Fitting a minibinder to a helix of an ATP-grasp protein

A binder for this site had to cover a largely nonpolar surface, formed mainly by a helix and a neighbouring loop, with polar side chains scattered among the greasy ones. The chemical problem was to displace water from that surface while leaving the polar groups with suitable partners. The target was an ATP-grasp domain-containing protein from Enterobacterales, possibly a single domain of it.

Target sequence: RSIKGREIECAVLGNDNPQASTCGEIVLNSEFYAYDTKYIDDNGAQVVVPAQIPSGVNDKIRAIAIQAYQTLGCAGMARVDVFLTADNEVVINEINTLPGFTNISMYPKLWQASGLGYTDLISRLIELALERHTANNALKTTM

Starting minibinder, 63 residues: MTLEEALREAFGYKFEKFKPIPYITGFVLRTRDENGDEVIVVLKNTPDGLDVYVVDSEEDIPI

Predicted complex (target, then binder):
Amino acid sequence: RSIKGREIECAVLGNDNPQASTCGEIVLNSEFYAYDTKYIDDNGAQVVVPAQIPSGVNDKIRAIAIQAYQTLGCAGMARVDVFLTADNEVVINEINTLPGFTNISMYPKLWQASGLGYTDLISRLIELALERHTANNALKTTM
Amino acid sequence: MTLEEALREAFGYKFEKFKPIPYITGFVLRTRDENGDEVIVVLKNTPDGLDVYVVDSEEDIPI
Repeated sequence: RSIKGREIECAVLGNDNPQASTCGEIVLNSEFYAYDTKYIDDNGAQVVVPAQIPSGVNDKIRAIAIQAYQTLGCAGMARVDVFLTADNEVVINEINTLPGFTNISMYPKLWQASGLGYTDLISRLIELALERHTANNALKTTM
Repeated sequence: MTLEEALREAFGYKFEKFKPIPYITGFVLRTRDENGDEVIVVLKNTPDGLDVYVVDSEEDIPI
């Protein structure tokens, strides 16, 4: 019964065949965890990864995140932020194509919770950049 | 683990560090693309986030 619902974030990685991470949640007033939110980050928000949502809702958000990513023509990486209403409806809030990338940032945390470690994630980003470059040069060299 | 530590773990000393201005640290990897052409991967760690892209020549490297 929050004002807007729950803030859920999902990482997307890839060019033509993107994949989505498991979801995470930003919790401002954590009734569930009884945490002092000031301890968790500078804004008094708690980061929960993986988000404590039903697996069907998690899969729905992941699919929506990929669809939004592809519709907007994103490449490499993006973090898709949504609101999850009390009726489990998903509303896209924002797509961030330059997410924070420290080892405690949400984007790498989402991938680590999905089984992709920080070093492997960085290697993947390099591979994706090379892939895009090769594809772009192929188009240019025909003319 | 920092970006530098991760790169050193994955690629050793193949990356060169650069620092064009305060608060921005970057790395350069000289390699070949899928066609065998020499290219330069830039990882630019900015306050807004990490930017990873490829340039074709040394002149295009940010400092």

All structures and binding effects described here were computed, not measured.

In the starting model, the binder's first helix lay against target Tyr118, Thr119, Ile122 and Ile126, while its strands covered Phe101 and the stretch from Leu125 to His133. This design began as the running best, and each mutant was built on the running best of the moment.

Between the running best and the threonine 31 to arginine mutant, neither was the better predicted binder. Both side chains rested on target Leu130 from the binder's second strand. Arginine's hydrocarbon stem could plausibly replace threonine's contact while leaving its charge in water. The mutation was not kept.

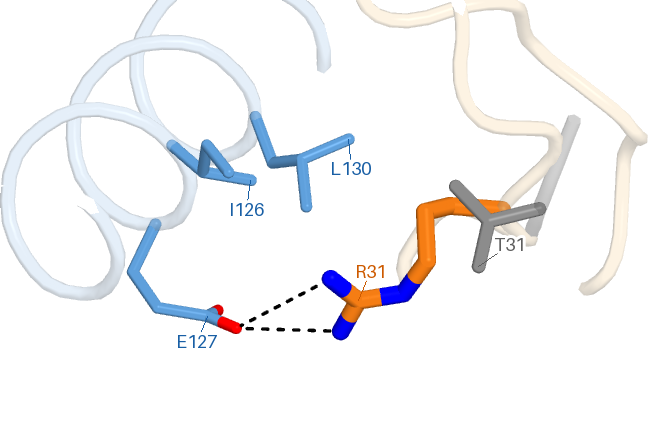
Threonine 31 to arginine beside target Ile126, Glu127 and Leu130, with the old side chain gray, the new one orange and target residues blue. These views use one predicted model apiece and draw its polar contacts as dashes; the text counts only contacts that most of the models share.

Changing glutamate 9 to asparagine was predicted to make little difference to binding. In the first helix, binder Glu9 had formed a hydrogen bond with target Thr119, which the shorter asparagine only grazed. That bond was apparently worth little, perhaps because water could substitute for it. Glu9 stayed.

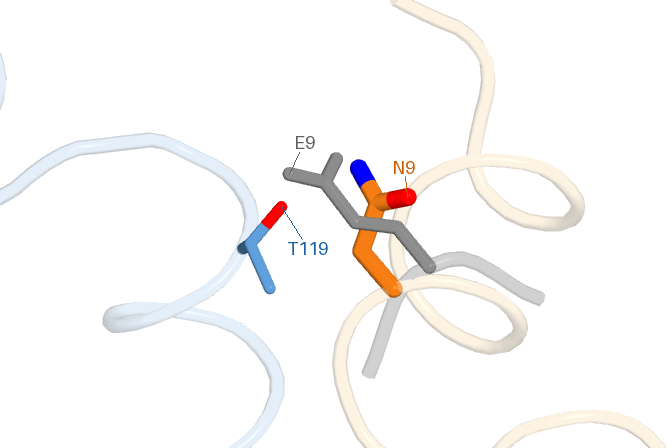
Glutamate 9 to asparagine, with target Thr119.

In a word, the prediction for leucine 7 to tyrosine was worse. Binder Leu7, in the same helix, had only brushed target Ile122 and Ile126, whereas tyrosine settled against Ile122. The firmer contact did not explain the loss, though a rigid ring may have fitted poorly where leucine had been.

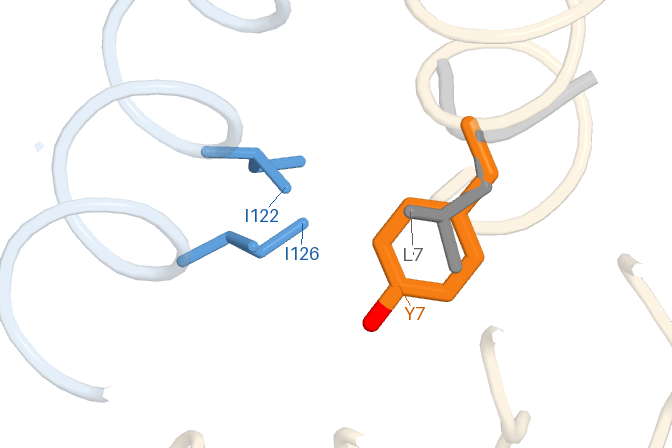
Leucine 7 to tyrosine, with target Ile122 and Ile126.

As for valine 54 to alanine, the mutant was expected to bind much like the running best. From the fourth strand, binder Val54 had touched target Ala129, Leu130 and His133. Alanine reached only His133, but binder Val39 now met Leu130 and His133, which may have compensated. Valine was retained.

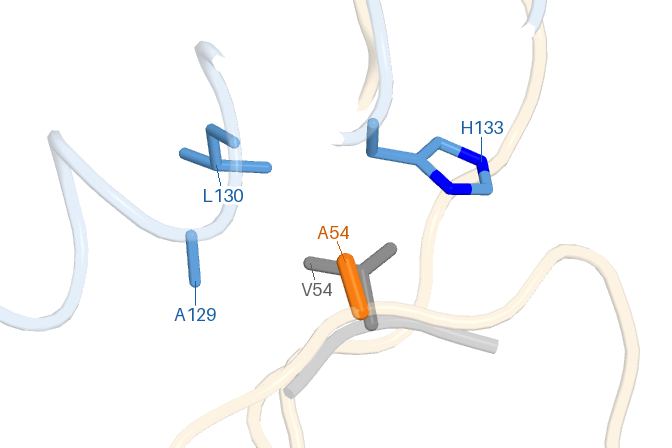
Valine 54 to alanine, with target Ala129, Leu130 and His133.

Compared with the leucine 43 to alanine mutant, the running best was the better predicted binder. Binder Leu43 had reached from the third strand to target Ile126, a contact alanine could not sustain. A new backbone hydrogen bond between binder Met1 and target Asn103 apparently did not repay the lost nonpolar packing.

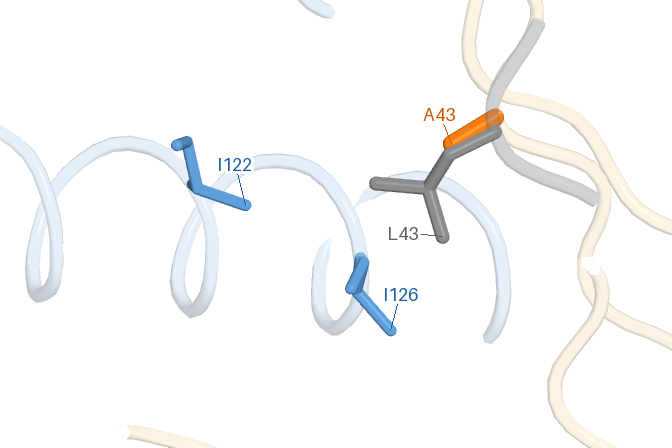
Leucine 43 to alanine, with target Ile122 and Ile126.

Changing valine 41 to phenylalanine was predicted to make binding far weaker. Binder Val41, also on the third strand, had nestled against target Ile126 and Leu130, and the mutant could not be placed on the target with confidence. The ring was probably too large for that space.

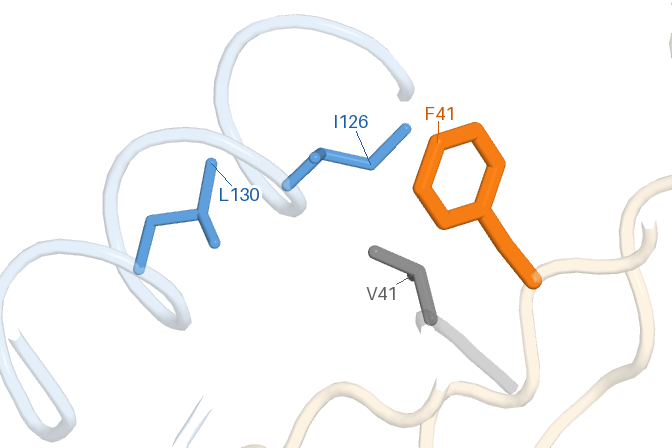
Valine 41 to phenylalanine, with target Ile126 and Leu130.

For alanine 6 to leucine, phenylalanine 15 to tyrosine and valine 54 to glycine together, the computed verdict was worse. In the binder's helix, Leu6 kept alanine's contact with target Tyr118 but lost Thr119. Binder Tyr15, in a loop, gave up target Ile126, and Gly54 traded its packing for a backbone hydrogen bond to target His133. Binder Phe11 also left Ile126 as Phe18 arrived there, and binder Ala10 packed and hydrogen-bonded with Thr119. The interface seemed to have shifted, and no single mutation could be blamed.

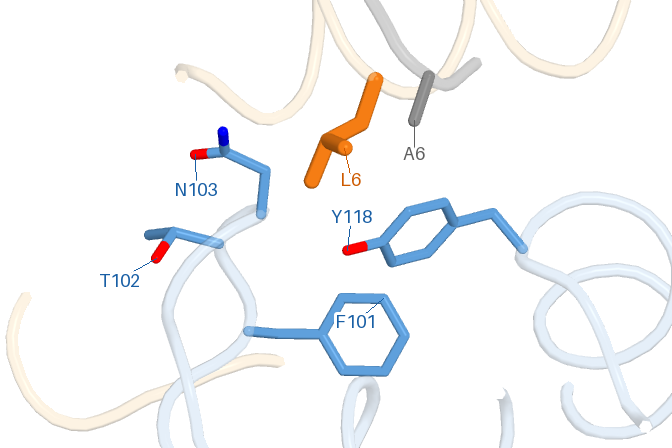
Alanine 6 to leucine, with the old binder laid onto the new pose and target Phe101, Thr102, Asn103 and Tyr118 drawn.

With aspartate 37 to asparagine, the mutant was expected to bind more tightly, and it became the running best. Neither side chain, on the binder's third strand, made lasting contact with the target, so contacts offered no explanation. Removing a negative charge may have helped indirectly in this acidic binder.

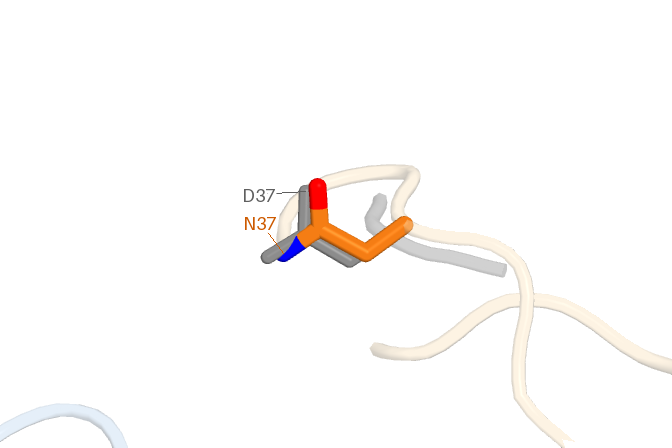
Aspartate 37 to asparagine, with no target residue close enough to be drawn.

When valine 41 to phenylalanine was tried on the Asn37 design, the running best was by far the better predicted binder. Again, valine's fit against target Ile126 and Leu130 gave way to an unreliable model of the complex. The repetition supported the inference that space here was limited.

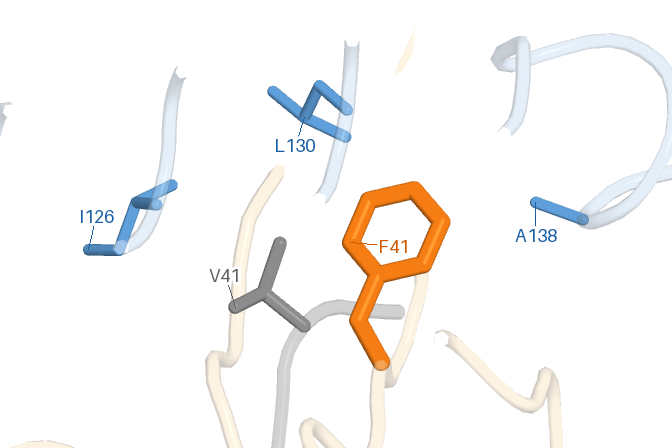
Valine 41 to phenylalanine, with target Ile126, Leu130 and Ala138.

Changing leucine 7 to glutamine was predicted to weaken binding greatly, and no trustworthy binding arrangement emerged. Leucine's light touch on target Ile122 and Ile126 had evidently understated its role. Since tyrosine had also fared worse, Leu7 may have provided a well-shaped, nonpolar support for the binder's helix.

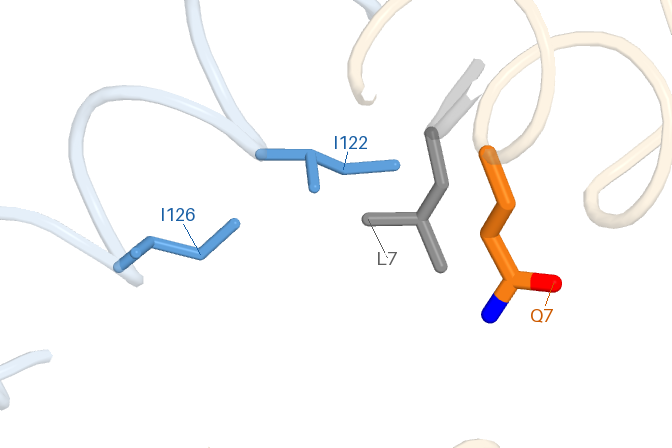
Leucine 7 to glutamine, with target Ile122 and Ile126.

Summed up briefly, the prediction for leucine 50 to tyrosine was far worse. Binder Leu50, on the fourth strand, had leaned on Phe101 in the target's loop, and the mutant's position on the target was uncertain. Tyrosine may have crowded this nonpolar corner or buried its hydroxyl without a partner.

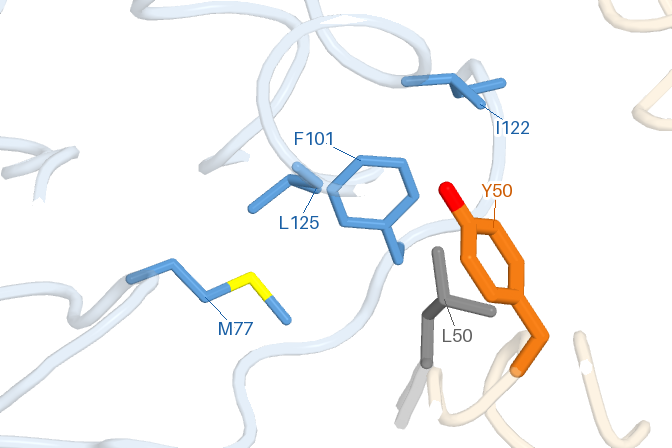
Leucine 50 to tyrosine, with target Met77, Phe101, Ile122 and Leu125.

As for leucine 43 to phenylalanine, the mutant was expected to bind far more loosely. The ring touched target Ile122 as well as Ile126, and binder Leu50 gained target Met77, but binder Ala6 and Glu9 both came away from target Thr119. The extra bulk may have levered the binder's helix outward. With alanine also worse, leucine appeared to be the size that suited this position.

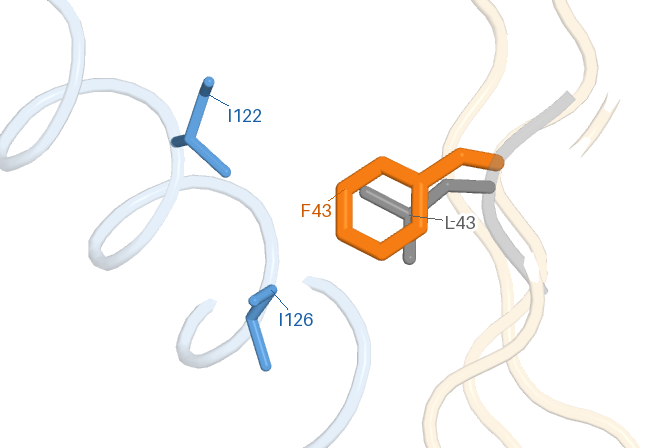
Leucine 43 to phenylalanine, with target Ile122 and Ile126.

Against a mutant combining alanine 6 to glutamate, leucine 43 to glycine and valine 52 to leucine, the running best was much the better predicted binder. No dependable complex was found. The mutations put a charge beside target Tyr118 and Thr119, removed a side chain from Ile126, and reshaped the fourth-strand residue covering Leu125 and Ile126. The earlier Ala43 result made glycine a suspect, but the effects could not be separated.

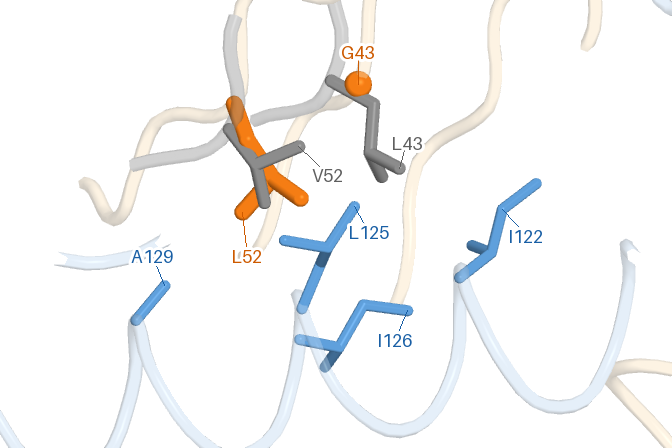
Valine 52 to leucine and leucine 43 to glycine, with target Ile122, Leu125, Ile126 and Ala129.

Changing leucine 3 to isoleucine was predicted to tighten binding, and this mutant became the running best. Near the start of the binder's helix, leucine had touched target Ile122, while isoleucine met both Ile122 and Tyr118. The two amino acids are isomers, so the gain probably came from shape, with the relocated branch fitting against the aromatic ring.

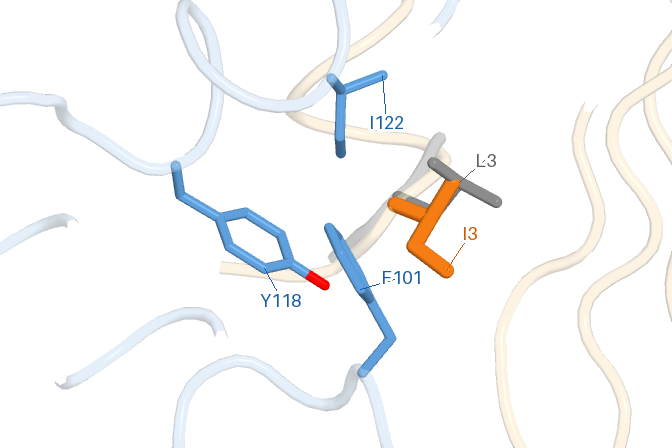
Leucine 3 to isoleucine, with target Phe101, Tyr118 and Ile122.

The computed verdict on valine 54 to leucine was far worse. Leucine touched the same target residues, Ala129, Leu130 and His133, so the contacts alone did not account for it. Because alanine had been tolerated, a likely reading was that the position could lose a little volume but had no room for more.

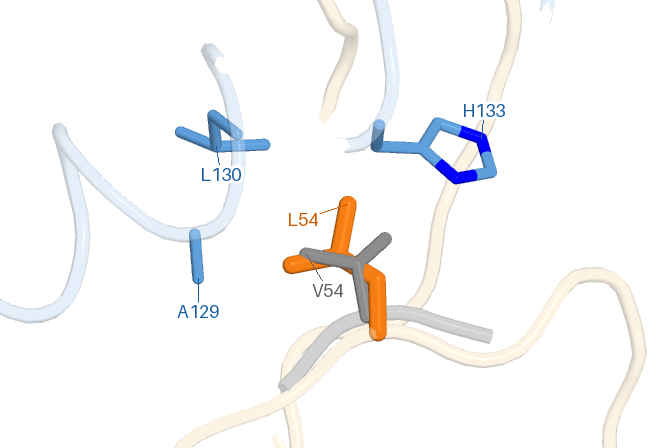
Valine 54 to leucine, with target Ala129, Leu130 and His133.

With phenylalanine 11 to tyrosine, glycine 26 to valine and valine 52 to isoleucine together, the mutant was expected to bind more tightly and became the running best. In the binder's helix, Tyr11 kept phenylalanine's contact with target Ile126. Binder Ile52 still covered target Leu125 and Ile126, though valine's backbone hydrogen bond to target Arg132 was gone. Position 26, on the second strand, stayed clear of the target. Valine may have stiffened that strand, or isoleucine may have filled its space better, but no mutation could be credited individually.

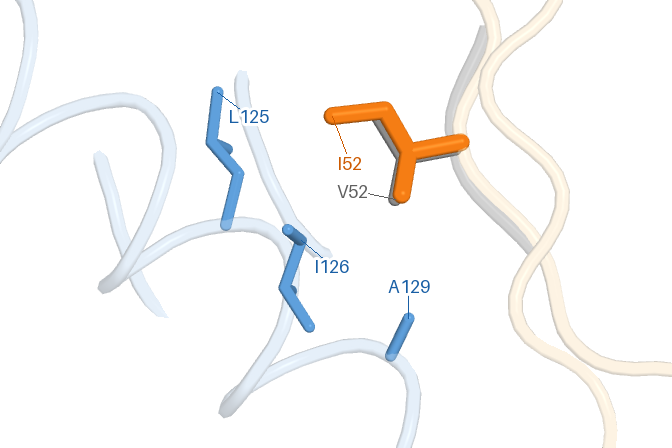
Valine 52 to isoleucine, with target Leu125, Ile126 and Ala129.

That mutant was the best design overall, carrying Ile3, Tyr11, Val26, Asn37 and Ile52. Its interface was modelled with confidence, and it was predicted to bind far better than the starting design.

Final sequence: MTIEEALREAYGYKFEKFKPIPYITVFVLRTRDENGNEVIVVLKNTPDGLDIYVVDSEEDIPI

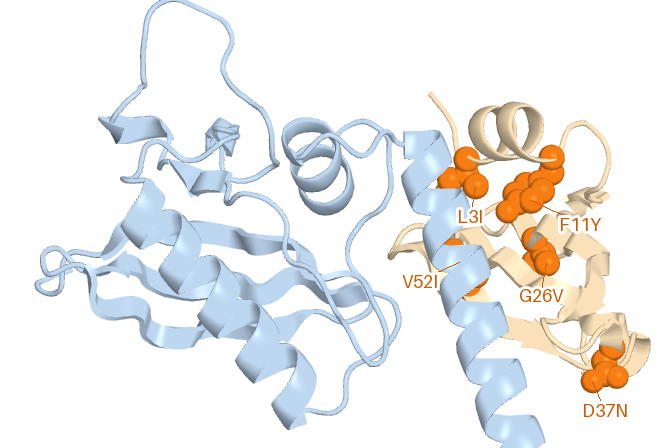
The whole final complex, with the target pale blue, the binder pale orange and the side chains that differ from the start as orange spheres.

The predictions favored closely fitted aliphatic side chains along the target helix. On the binder, these were Val41, Leu43 and valine or isoleucine at 52 around target Ile126, Leu50 against target Phe101, and Ile3 against target Tyr118 and Ile122. They also favored keeping Leu7 despite its light contact, and a residue no larger than valine at 54, facing target His133. Binder position 11 covered Ile126 with an aromatic ring, and Ala6 was replaced only in combinations that lost ground. Binder positions 9 and 31 accepted other polar residues, while neutral asparagine was preferred to aspartate at 37, away from the interface.

The changes to avoid, by these predictions, were aromatic rings at binder positions 7, 41, 43 and 50, a polar residue at 7, a shortened side chain at 43 and extra bulk at 54. On this surface, touching more target residues did not reliably improve predicted binding, and matching the available space appeared to matter more.